# Fitting an antibody to an acidic helix

A surface that mixes carboxylates with exposed hydrocarbon poses a chemical problem: a binder must cover the greasy parts without stripping water from charges it cannot pair. Here that surface belongs to a winged helix-turn-helix protein from Amycolatopsis, and the binder is an antibody Fv. All structures and binding outcomes below are computed, not measured.

Target: MQITITPPLAPEDRLFLEDAAEGGALAHRARIVLLAAEGMAVKDIVTTLGVSKPTVILWRKRYAAEGIAGLADRPKPGRPRRVRPVVP

Starting antibody: VH: QVQLQQWGAGLLKPSETLSLTCAVYGVSFRKWILYWIRQPPGKGLEWIGEINYKGTTNYNPSLKSRVTISVDTSKNQFSLKLSSVTAADTAVYYCARFTVRRDDGSNLYRMIWGQGTMVTVSS VL: DIQMTQSPSSLSASVGDRVTITCRASQSIGYLQNWYQQKPGKAPKLLIYAAIILLSGVPSRFSGSGSGTDFTLTISSLQPEDFATYYCQQSDGSNTTFGQGTKLEIK

Structure prediction before any mutation:
């Protein structure tokens, strides 16, 4: 399965991402997600935005897993919870 | 500060077209989604459709053939038209507006609602 | 279409109780689920966006959890002003559907 396919954005998330993409701390993360949602391949996002391939992969994965909340900087690691990921 | 006010005819006969207007007052953000949502008396909420700041519309598939949502940007007003009404379209109709604003990290999401308009379709 | 089914359809509880309301989507919707509160005669109010994000001004006794198909709204210590009907909603890229609602009555 291609990793470049992202589910359609909720209209409200798109609104947030379009606003964030205009500038500020989240701009490149928002632009990555918007381009991925349009079906752009990782390599083309890299060249379009001038960001590294690991960066593109990171933010797409964070958004796919956690939505808008996944685009924030994470707090310093603490003691992790003992939680198994749910496997479908 | 931002407020929505609704108006339109509240009593219709079968086969008529429902026509409601929602006006946005106050300082508003440039990026928004405006929804129409209805609620039959004593029943739950039903999404009718939406229009965003780019003019893109999305409609509930069960209503799509009868619904038109539009905006008059010069008056900051948007409208709902629902054609060929029946008694099943009797409901309170709400407009609602979703916006985002990022400033200094506070209050990223806002949703405000109109007061609602009761529309009765005679049987 | 994605159907959202809430449980229970109604419940009664006392002030101070912990209340949970559940919502099930007919297919996976990830985190794209919201919770609304509606008091009689009033327009709905958005409480929780994207399953877990509490909107500003909503009391901290409200919380949301879940992802995929199963979502929960929790009120940790019920207050008299919390009697209302609660709706879950999904909002994907093309359609929005609400659950049928859960009426919470305070004893």
């Amino acid at each position: 399965m291609q990793i470049t396919i992202t589910p359609p954005l909720a209209p409200e998330d798109r609104l947030f991402l379009e606003d964030a993409a205009e500038g500020g701390a989240l701009a490149h993360r928002a632009r990555i997600v918007l381009l991925a949602a349009e079906g752009m391949a990782v390599k083309d996002i890299v060249t379009t935005l001038g960001v590294s391939k690991p960066t593109v992969i990171l933010w797409r994965k964070r958004y796919a897993a956690e939505g808008i909340a996944g685009l924030a900087d994470r707090p310093k690691p603490g003691r992790p919870r003992r939680v198994r990921p749910v496997v479908p | 500060q931002v407020q929505l006010q609704q108006w339109g005819a509240g009593l219709l006969k079968p086969s008529e077209t429902l026509s409601l207007t929602c006006a946005v007052y106050g300082v508003s953000f440039r990026k928004w989604i405006l929804y129409w949502i209805r609620q039959p008396p004593g029943k739950g909420l039903e999404w009718i459709g939406e229009i965003n700041y780019k003019g893109t519309t999305n409609y509930n598939p069960s209503l799509k053939s009868r619904v038109t949502i539009s905006v008059d940007t010069s008056k900051n007003q948007f409208s709902l038209k629902l054609s060929s009404v029946t008694a099943a379209d009797t409901a309170v109709y709400y407009c609602a507006r979703f916006t985002v604003r990022r400033d200094d990290g506070s209050n990223l999401y806002r949703m405000i609602w109109g007061q609602g308009t009761m529309v009765t379709v005679s049987s | 279409d994605i159907q959202m089914t809430q449980s229970p359809s109604s419940l009664s509880a006392s002030v101070g109780d912990r209340v949970t309301i559940t919502c099930r989507a007919s297919q996976s919707i990830g985190y794209l689920q919201n919770w609304y509160q509606q008091k009689p005669g009033k327009a709905p109010k958005l409480l929780i966006y994207a399953a877990i994000i509490l909107l500003s001004g909503v009391p901290s006794r409200f919380s949301g959890s879940g992802s995929g198909t199963d979502f929960t709204l929790t009120i940790s210590s019920l207050q008299p002003e919390d009697f209302a009907t609660y709706y879950c909603q999904q909002s994907d890229g093309s359609n929005t559907t609400f659950g049928q609602g859960t009426k919470l009555e305070i004893k």

H: and L: mark heavy- and light-chain residues, numbered sequentially along each chain; unprefixed residues belong to the target. Each variant is built on, and compared with, the best design so far, the incumbent.

## The acidic rim and its surroundings

H:Lys31 lies along Leu15, Glu18 and Asp19 and forms a salt bridge with Glu22. Is H:Lys31→Arg likely to strengthen binding?

Prediction: Yes, likely, and this becomes the incumbent. Arginine keeps the bridge and rests against Leu15, Glu18 and Glu22. The contacts change little, but its broad guanidinium group may suit clustered carboxylates.

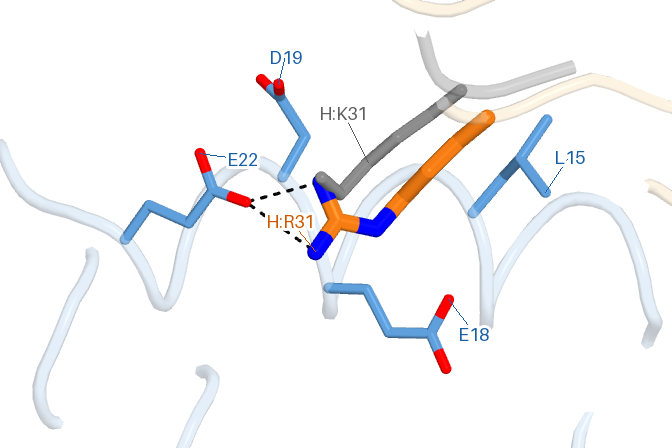
H:Lys31→Arg beside Leu15, Glu18, Asp19 and Glu22, with the old side chain gray, the new one orange and target residues blue, as in all close-ups. The close-ups each come from a single predicted structure, whose polar contacts are dashed; some don't hold up in repeat predictions, and the text doesn't count them.

H:Arg102 meets Asp19 and bridges to Glu22, H:Tyr109 touches Phe16, and L:Tyr31 hydrogen-bonds to Asp13 and Tyr63. What does H:Arg102→Asn/H:Tyr109→Val/L:Tyr31→Gln do to affinity?

Prediction: Nothing meaningful; the incumbent stays. Asparagine keeps a backbone hydrogen bond with Asp19, valine touches Phe16, and glutamine bonds to Tyr63. The pose shifts and L:Tyr49 reaches Ile68, perhaps offsetting the lost bridge.

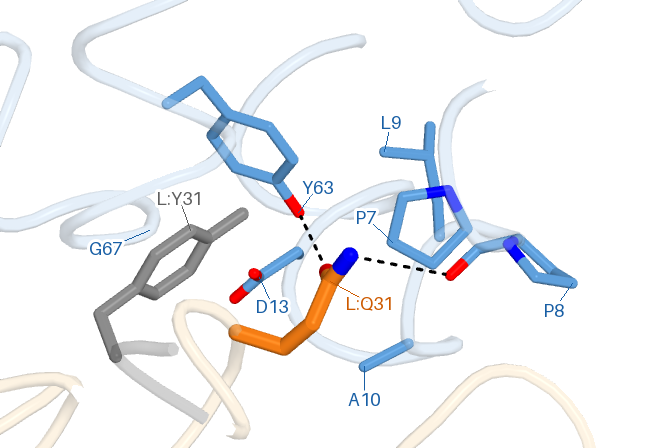
L:Tyr31→Gln near Asp13, Tyr63 and Gly67, with the old binder laid onto the new pose.

H:Arg30 pairs with Glu22, while H:Trp32 and H:Leu108 only graze Leu15 and Phe16, respectively. Is binding worse or better with H:Arg30→Tyr/H:Trp32→Met/H:Leu108→Phe?

Prediction: Neither, so nothing is kept. Tyrosine and methionine make only glancing contact, and phenylalanine none that persists. The lost bridge may matter little because H:Arg31 also serves Glu22.

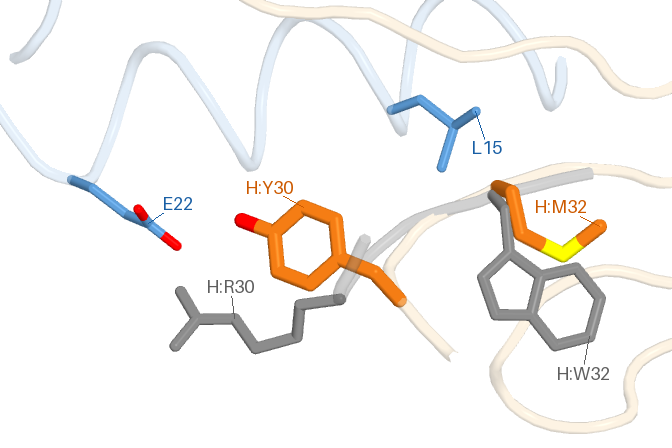
H:Arg30→Tyr/H:Trp32→Met with Leu15 and Glu22.

## Around Glu12

H:Tyr35 hydrogen-bonds to Glu12, H:Phe98 covers Glu12 and Leu15, and H:Arg102 engages Asp19 and Glu22. Is H:Tyr35→Asn/H:Phe98→Ile/H:Arg102→Asn deleterious to binding?

Prediction: Yes, severely, and it is discarded. The model cannot place the antibody reliably. H:Asn102 was tolerated in other company, so suspicion falls on the mutations around Glu12; asparagine is probably too short to replace tyrosine's hydroxyl.

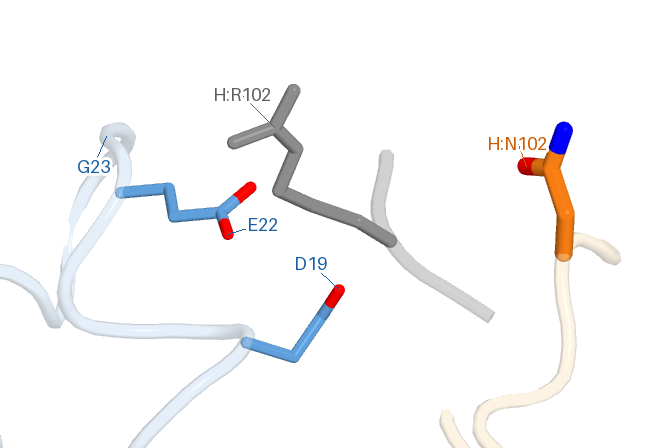
H:Arg102→Asn near Asp19, Glu22 and Gly23, with the variant laid onto the earlier design's pose.

Besides H:Tyr35, Glu12 also contacts the framework residue L:Tyr49, which hydrogen-bonds to Asp13 and its backbone. Does the antibody bind better with H:Tyr35→Trp/L:Tyr49→Ser?

Prediction: No, far worse; the incumbent stands. Again no dependable pose emerges. Tryptophan lacks the hydroxyl and serine lacks the reach, so either could leave a carboxylate unpartnered.

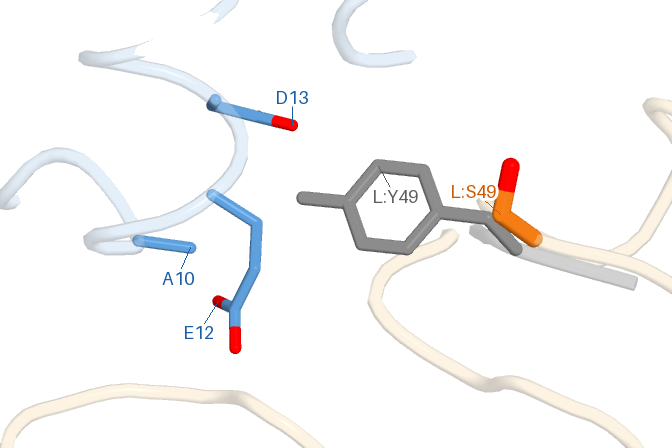
L:Tyr49→Ser near Ala10, Glu12 and Asp13, with the variant laid onto the earlier design's pose.

## The CDR-H3 tip and the CDR1 loops

H:Arg30 bridges to Glu22, while H:Gly105 and H:Asn107 have no lasting target contact. What's the verdict on H:Arg30→Lys/H:Gly105→Asp/H:Asn107→Pro?

Prediction: Favourable; binding improves and all three enter the incumbent. Lysine keeps the bridge, aspartate meets Leu26, proline settles against Phe16 and Ile68, and H:Arg102 gains Phe16. Added hydrophobic coverage and a stiffer loop are plausible reasons, though no mutation is isolated.

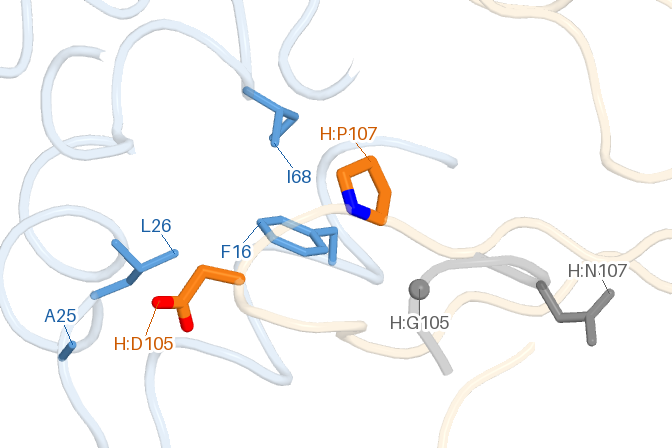
H:Asn107→Pro/H:Gly105→Asp with Phe16, Ala25, Leu26 and Ile68, the old binder laid onto the new pose.

H:Arg31 now bridges to both Asp19 and Glu22. L:Tyr31 bonds to Asp13 and Tyr63 and lies against Glu66 and Gly67. Is H:Arg31→Lys/L:Tyr31→Phe likely to strengthen binding?

Prediction: No, it probably weakens it, and is dropped. Lysine bridges only to Glu22, H:Lys30 loses its bridge, and phenylalanine just brushes Ala65. Both mutations remove polar links, so either could be responsible.

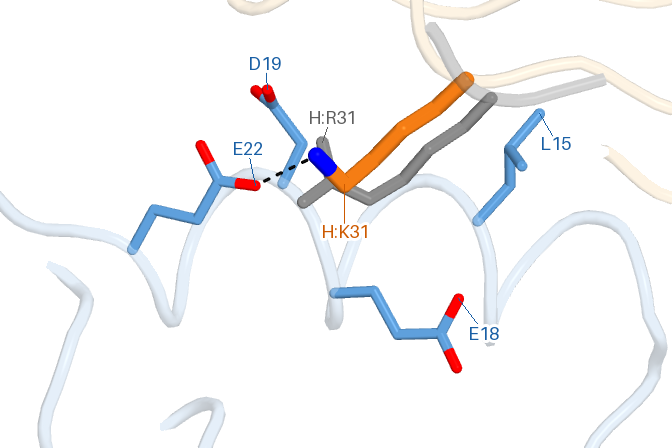
H:Arg31→Lys beside Leu15, Glu18, Asp19 and Glu22.

L:Tyr31→Gly alone removes the side chain that bonds to Asp13 and Tyr63. What does it do to affinity?

Prediction: Affinity holds steady, and the incumbent stays. Glycine makes no persistent contact, so the tyrosine's hydrogen bonds seem to be worth little, perhaps because water substitutes readily. That points to H:Arg31→Lys as the likelier cost in the previous variant.

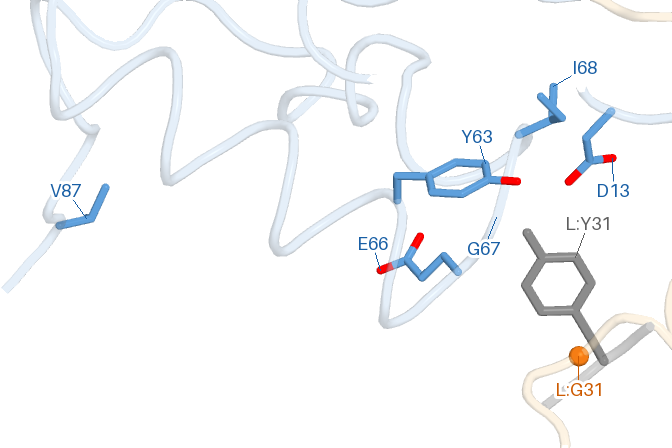
L:Tyr31→Gly near Asp13, Tyr63, Glu66, Gly67, Ile68 and Val87.

With H:Arg31 bridging to Asp19 and Glu22, and L:Tyr31 bonding to Asp13 and Tyr63, is binding worse or better with H:Arg31→Asn/L:Tyr31→Ile?

Prediction: Much worse, so it is rejected. Asparagine retains only Leu15, isoleucine touches Glu66, and H:Glu50 gains Pro11. Since the tyrosine appears dispensable, losing a long cation beside the acidic rim is the likelier cause.

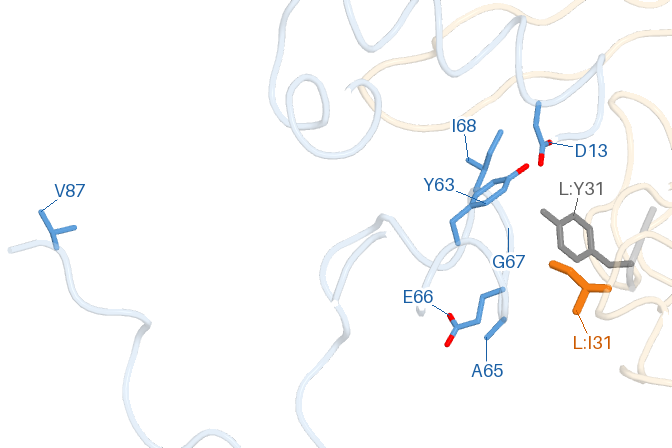
L:Tyr31→Ile near Asp13, Tyr63 and Ala65 through Ile68.

## The Leu15 face and its neighbours

H:Val100 sits against Leu15 and Phe16, L:Tyr31 lies by Asp13 and Glu66, and L:Ser91 hydrogen-bonds to Glu12. Is H:Val100→Met/L:Tyr31→Glu/L:Ser91→Ala deleterious?

Prediction: Yes, strongly; none is kept. The complex has no trustworthy pose. Methionine may crowd the helix, glutamate adds negative charge near acids, and alanine removes a donor to Glu12, but these effects cannot be separated.

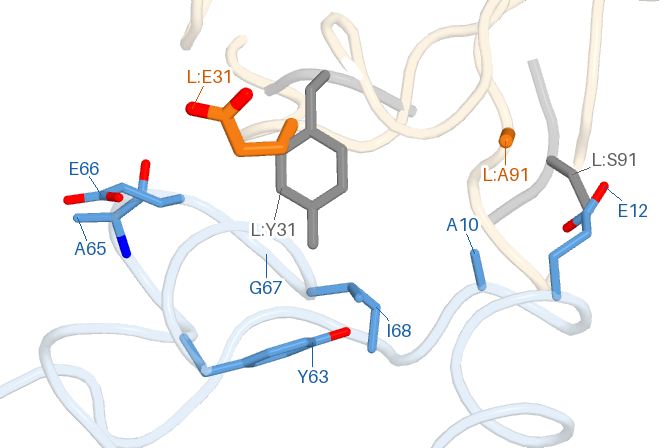
L:Tyr31→Glu/L:Ser91→Ala among Ala10, Glu12, Tyr63 and Glu66.

H:Tyr53 covers Leu15 and hydrogen-bonds to Glu18, while H:Ser106 skims Phe16. Does the antibody bind better with H:Tyr53→Arg/H:Ser106→Val?

Prediction: No, far worse, and the incumbent remains. Arginine finds no stable partner and valine still only skims Phe16, although H:Arg31 gains a bridge to Glu18. Positive charge apparently cannot replace a ring that both shields leucine and bonds to glutamate.

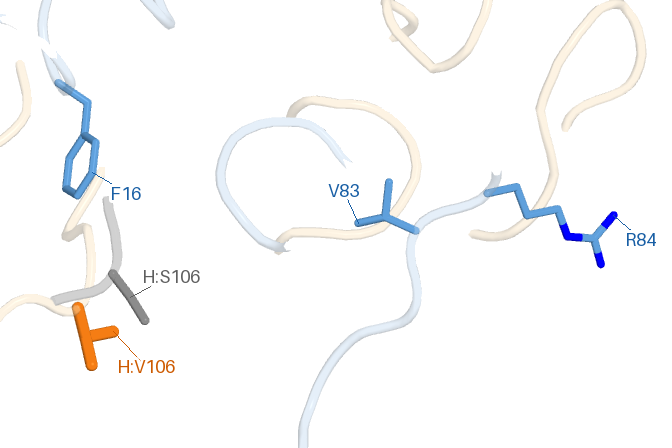
H:Ser106→Val with Phe16, Val83 and Arg84.

H:Phe98 rests on Glu12 and Leu15, and L:Tyr31 spans Asp13, Tyr63, Glu66 and Gly67. What's the verdict on H:Phe98→Leu/L:Tyr31→Val?

Prediction: Favourable, with stronger binding; this is the new incumbent. Leucine keeps both contacts and valine touches only Glu66. H:Tyr35 closes against Glu12, while H:Arg102 and H:Tyr109 bond to the backbones of Gly23 and Glu12, respectively. Smaller side chains may let the antibody seat more closely, though the credit cannot be divided.

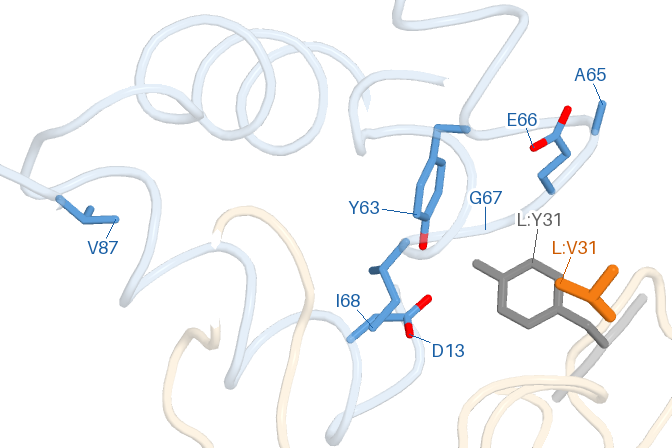
L:Tyr31→Val near Asp13, Tyr63 and Ala65 through Ile68.

## From Asp13 to Phe16

L:Leu32 makes only slight contact with Ala10 and Asp13. Is L:Leu32→Asn likely to strengthen binding?

Prediction: No, probably neutral, so it is not adopted. Asparagine makes no regular contact, and L:Ile53 loses Ala69. The position seems too peripheral to matter much.

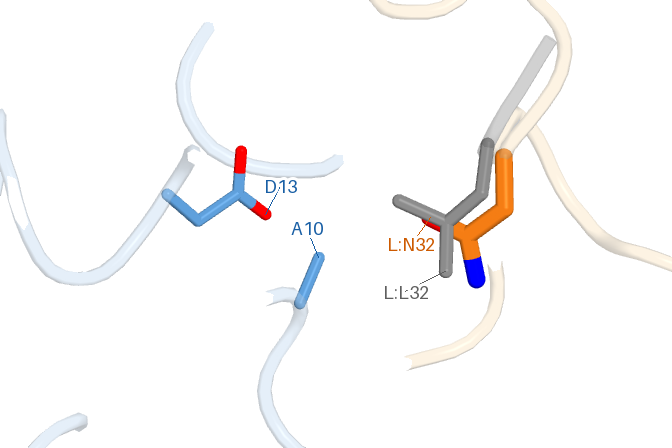
L:Leu32→Asn with Ala10 and Asp13.

H:Tyr109 now hydrogen-bonds to the Glu12 backbone and leans on Glu12 and Ile68. What does H:Tyr109→Leu do to affinity?

Prediction: Lowers it; tyrosine stays. Leucine touches Phe16 instead, while H:Asp105 loses Leu26 and H:Pro107 loses Ile68. Tyrosine probably braces the loop in its present form. Valine was tolerated here earlier, but alongside other mutations and before these contacts formed.

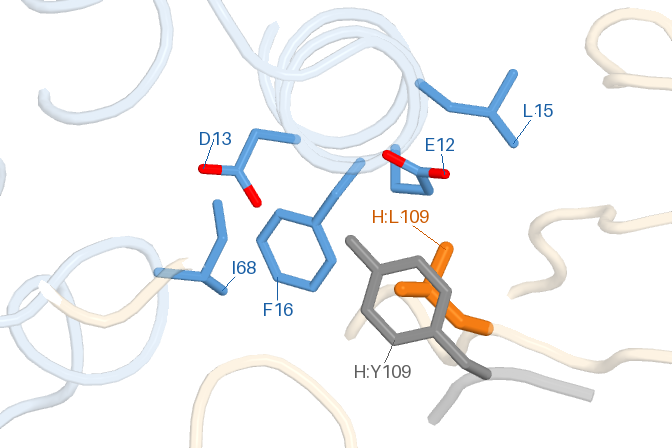
H:Tyr109→Leu among Glu12, Asp13, Leu15, Phe16 and Ile68.

H:Asp104 has no settled contact, H:Ser106 grazes Phe16, and L:Tyr49 bonds to Asp13 while touching Glu12 and Ile68. Is binding worse or better with H:Asp104→Ala/H:Ser106→Asp/L:Tyr49→Lys?

Prediction: Far worse, and it is set aside. The mutated heavy-chain positions remain marginal. Lysine bridges to Glu12 and Asp13, and H:Tyr109 and L:Asn34 gain hydrogen bonds, but position 49 loses Ile68 and H:Tyr35 loses Glu12. The new pairings likely fail to repay disruption of the tyrosine network.

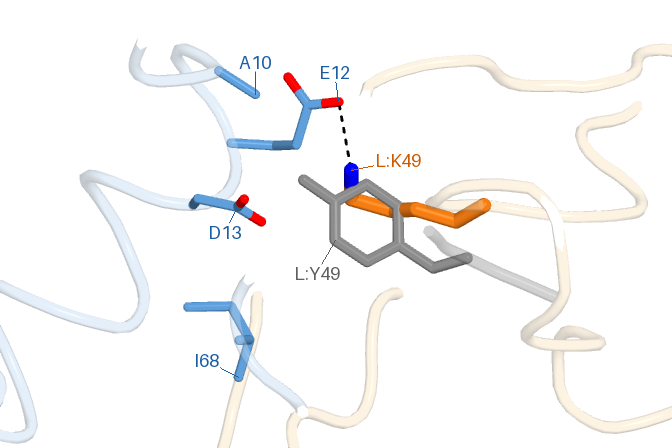
L:Tyr49→Lys with Ala10, Glu12, Asp13 and Ile68.

H:Pro107 nestles against Phe16 and Ile68. Is H:Pro107→Trp deleterious?

Prediction: Yes, deleterious; proline is retained. Tryptophan reaches Phe16, Ala20 and Leu26 and bonds to Asp19, but the pose moves. H:Arg102 loses Phe16 and Ala20, and H:Asp105 loses Leu26, so the large ring seems to displace its neighbours rather than add to them.

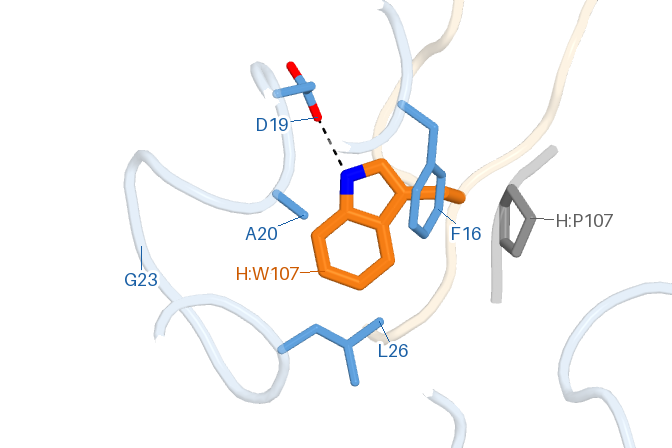
H:Pro107→Trp near Phe16, Asp19, Ala20, Gly23 and Leu26, with the old binder laid onto the new pose.

## CDR-L3 and the target's N-terminal loop

H:Arg101 and L:Ser94 make no consistent target contact, and L:Gly93 skirts Pro8 through Pro11. Does the antibody bind better with H:Arg101→Glu/L:Gly93→Ala/L:Ser94→Thr?

Prediction: No, much worse; the incumbent holds. The new residues touch little or nothing, yet L:Tyr49 loses Ile68, and L:Ile52 and L:Ile53 lose Ala69. Direct contacts do not explain this; the charge reversal may repel the acidic site or reshape CDR-H3.

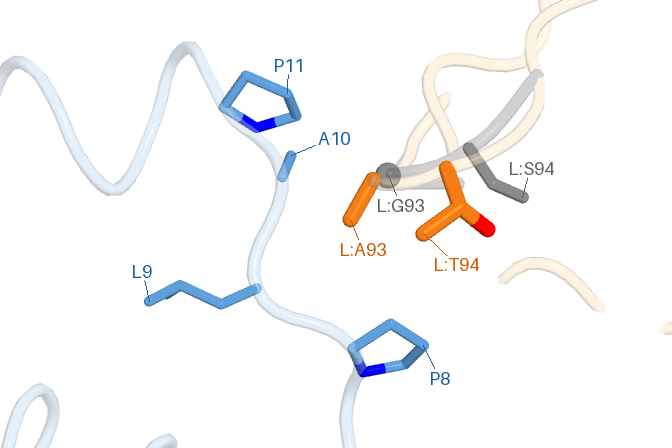
L:Gly93→Ala/L:Ser94→Thr beside Pro8, Leu9, Ala10 and Pro11.

H:Ser106 lightly meets Phe16, as L:Gly93 does the N-terminal loop. What's the verdict on H:Ser106→Ile/L:Gly93→Ala?

Prediction: Neutral; binding is essentially unchanged, and neither is kept. Isoleucine stays marginal and alanine gains Pro8, while H:Arg31 loses Leu15 and L:Ile53 loses Ala69. This tolerance suggests that neither L:Ala93 here nor a branched residue at H:106 explains the earlier large losses.

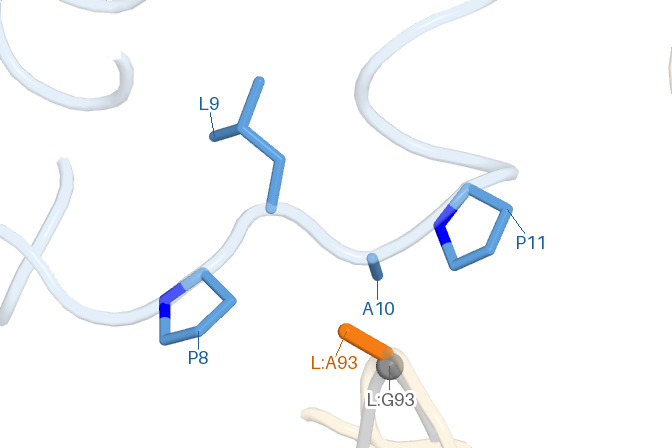
L:Gly93→Ala beside Pro8 through Pro11, with the old binder laid onto the new pose.

## What the target wants

The best design carries H:Arg30→Lys/H:Lys31→Arg/H:Phe98→Leu/H:Gly105→Asp/H:Asn107→Pro/L:Tyr31→Val. It is predicted to bind far better than the start, with moderate confidence in the modelled interface.

Final antibody: VH: QVQLQQWGAGLLKPSETLSLTCAVYGVSFKRWILYWIRQPPGKGLEWIGEINYKGTTNYNPSLKSRVTISVDTSKNQFSLKLSSVTAADTAVYYCARLTVRRDDDSPLYRMIWGQGTMVTVSS VL: DIQMTQSPSSLSASVGDRVTITCRASQSIGVLQNWYQQKPGKAPKLLIYAAIILLSGVPSRFSGSGSGTDFTLTISSLQPEDFATYYCQQSDGSNTTFGQGTKLEIK

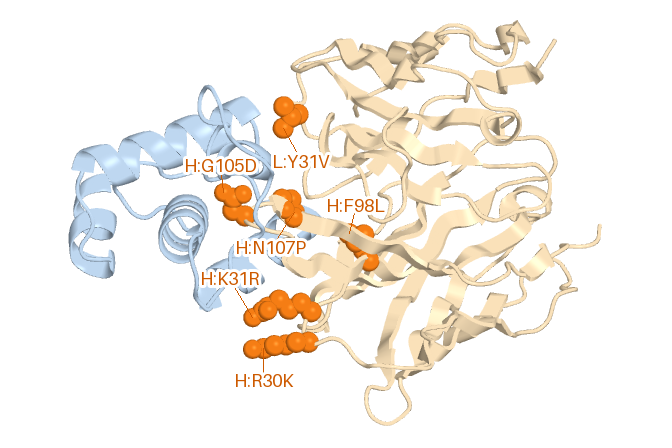
The whole final complex, with the target pale blue, the binder pale orange and side chains that differ from the start as orange spheres.

The predictions favor arginine at H:31, facing Asp19 and Glu22, and tyrosines that combine surface coverage with hydrogen bonding: H:35 and H:109 at Glu12, L:49 at Asp13, and H:53 at Leu15 and Glu18. Over Leu15, Phe16 and Ile68 they favor compact nonpolar side chains, as in H:Leu98, H:Val100 and H:Pro107. Much of this evidence comes from combined mutations. L:31, L:32 and H:106 appear more permissive.

The predictions argue against trading those tyrosines for cations merely because the target is acidic, and against bulk at H:107. More tentatively, they discourage removing Glu12's hydrogen-bond donors or reversing the charge at H:101.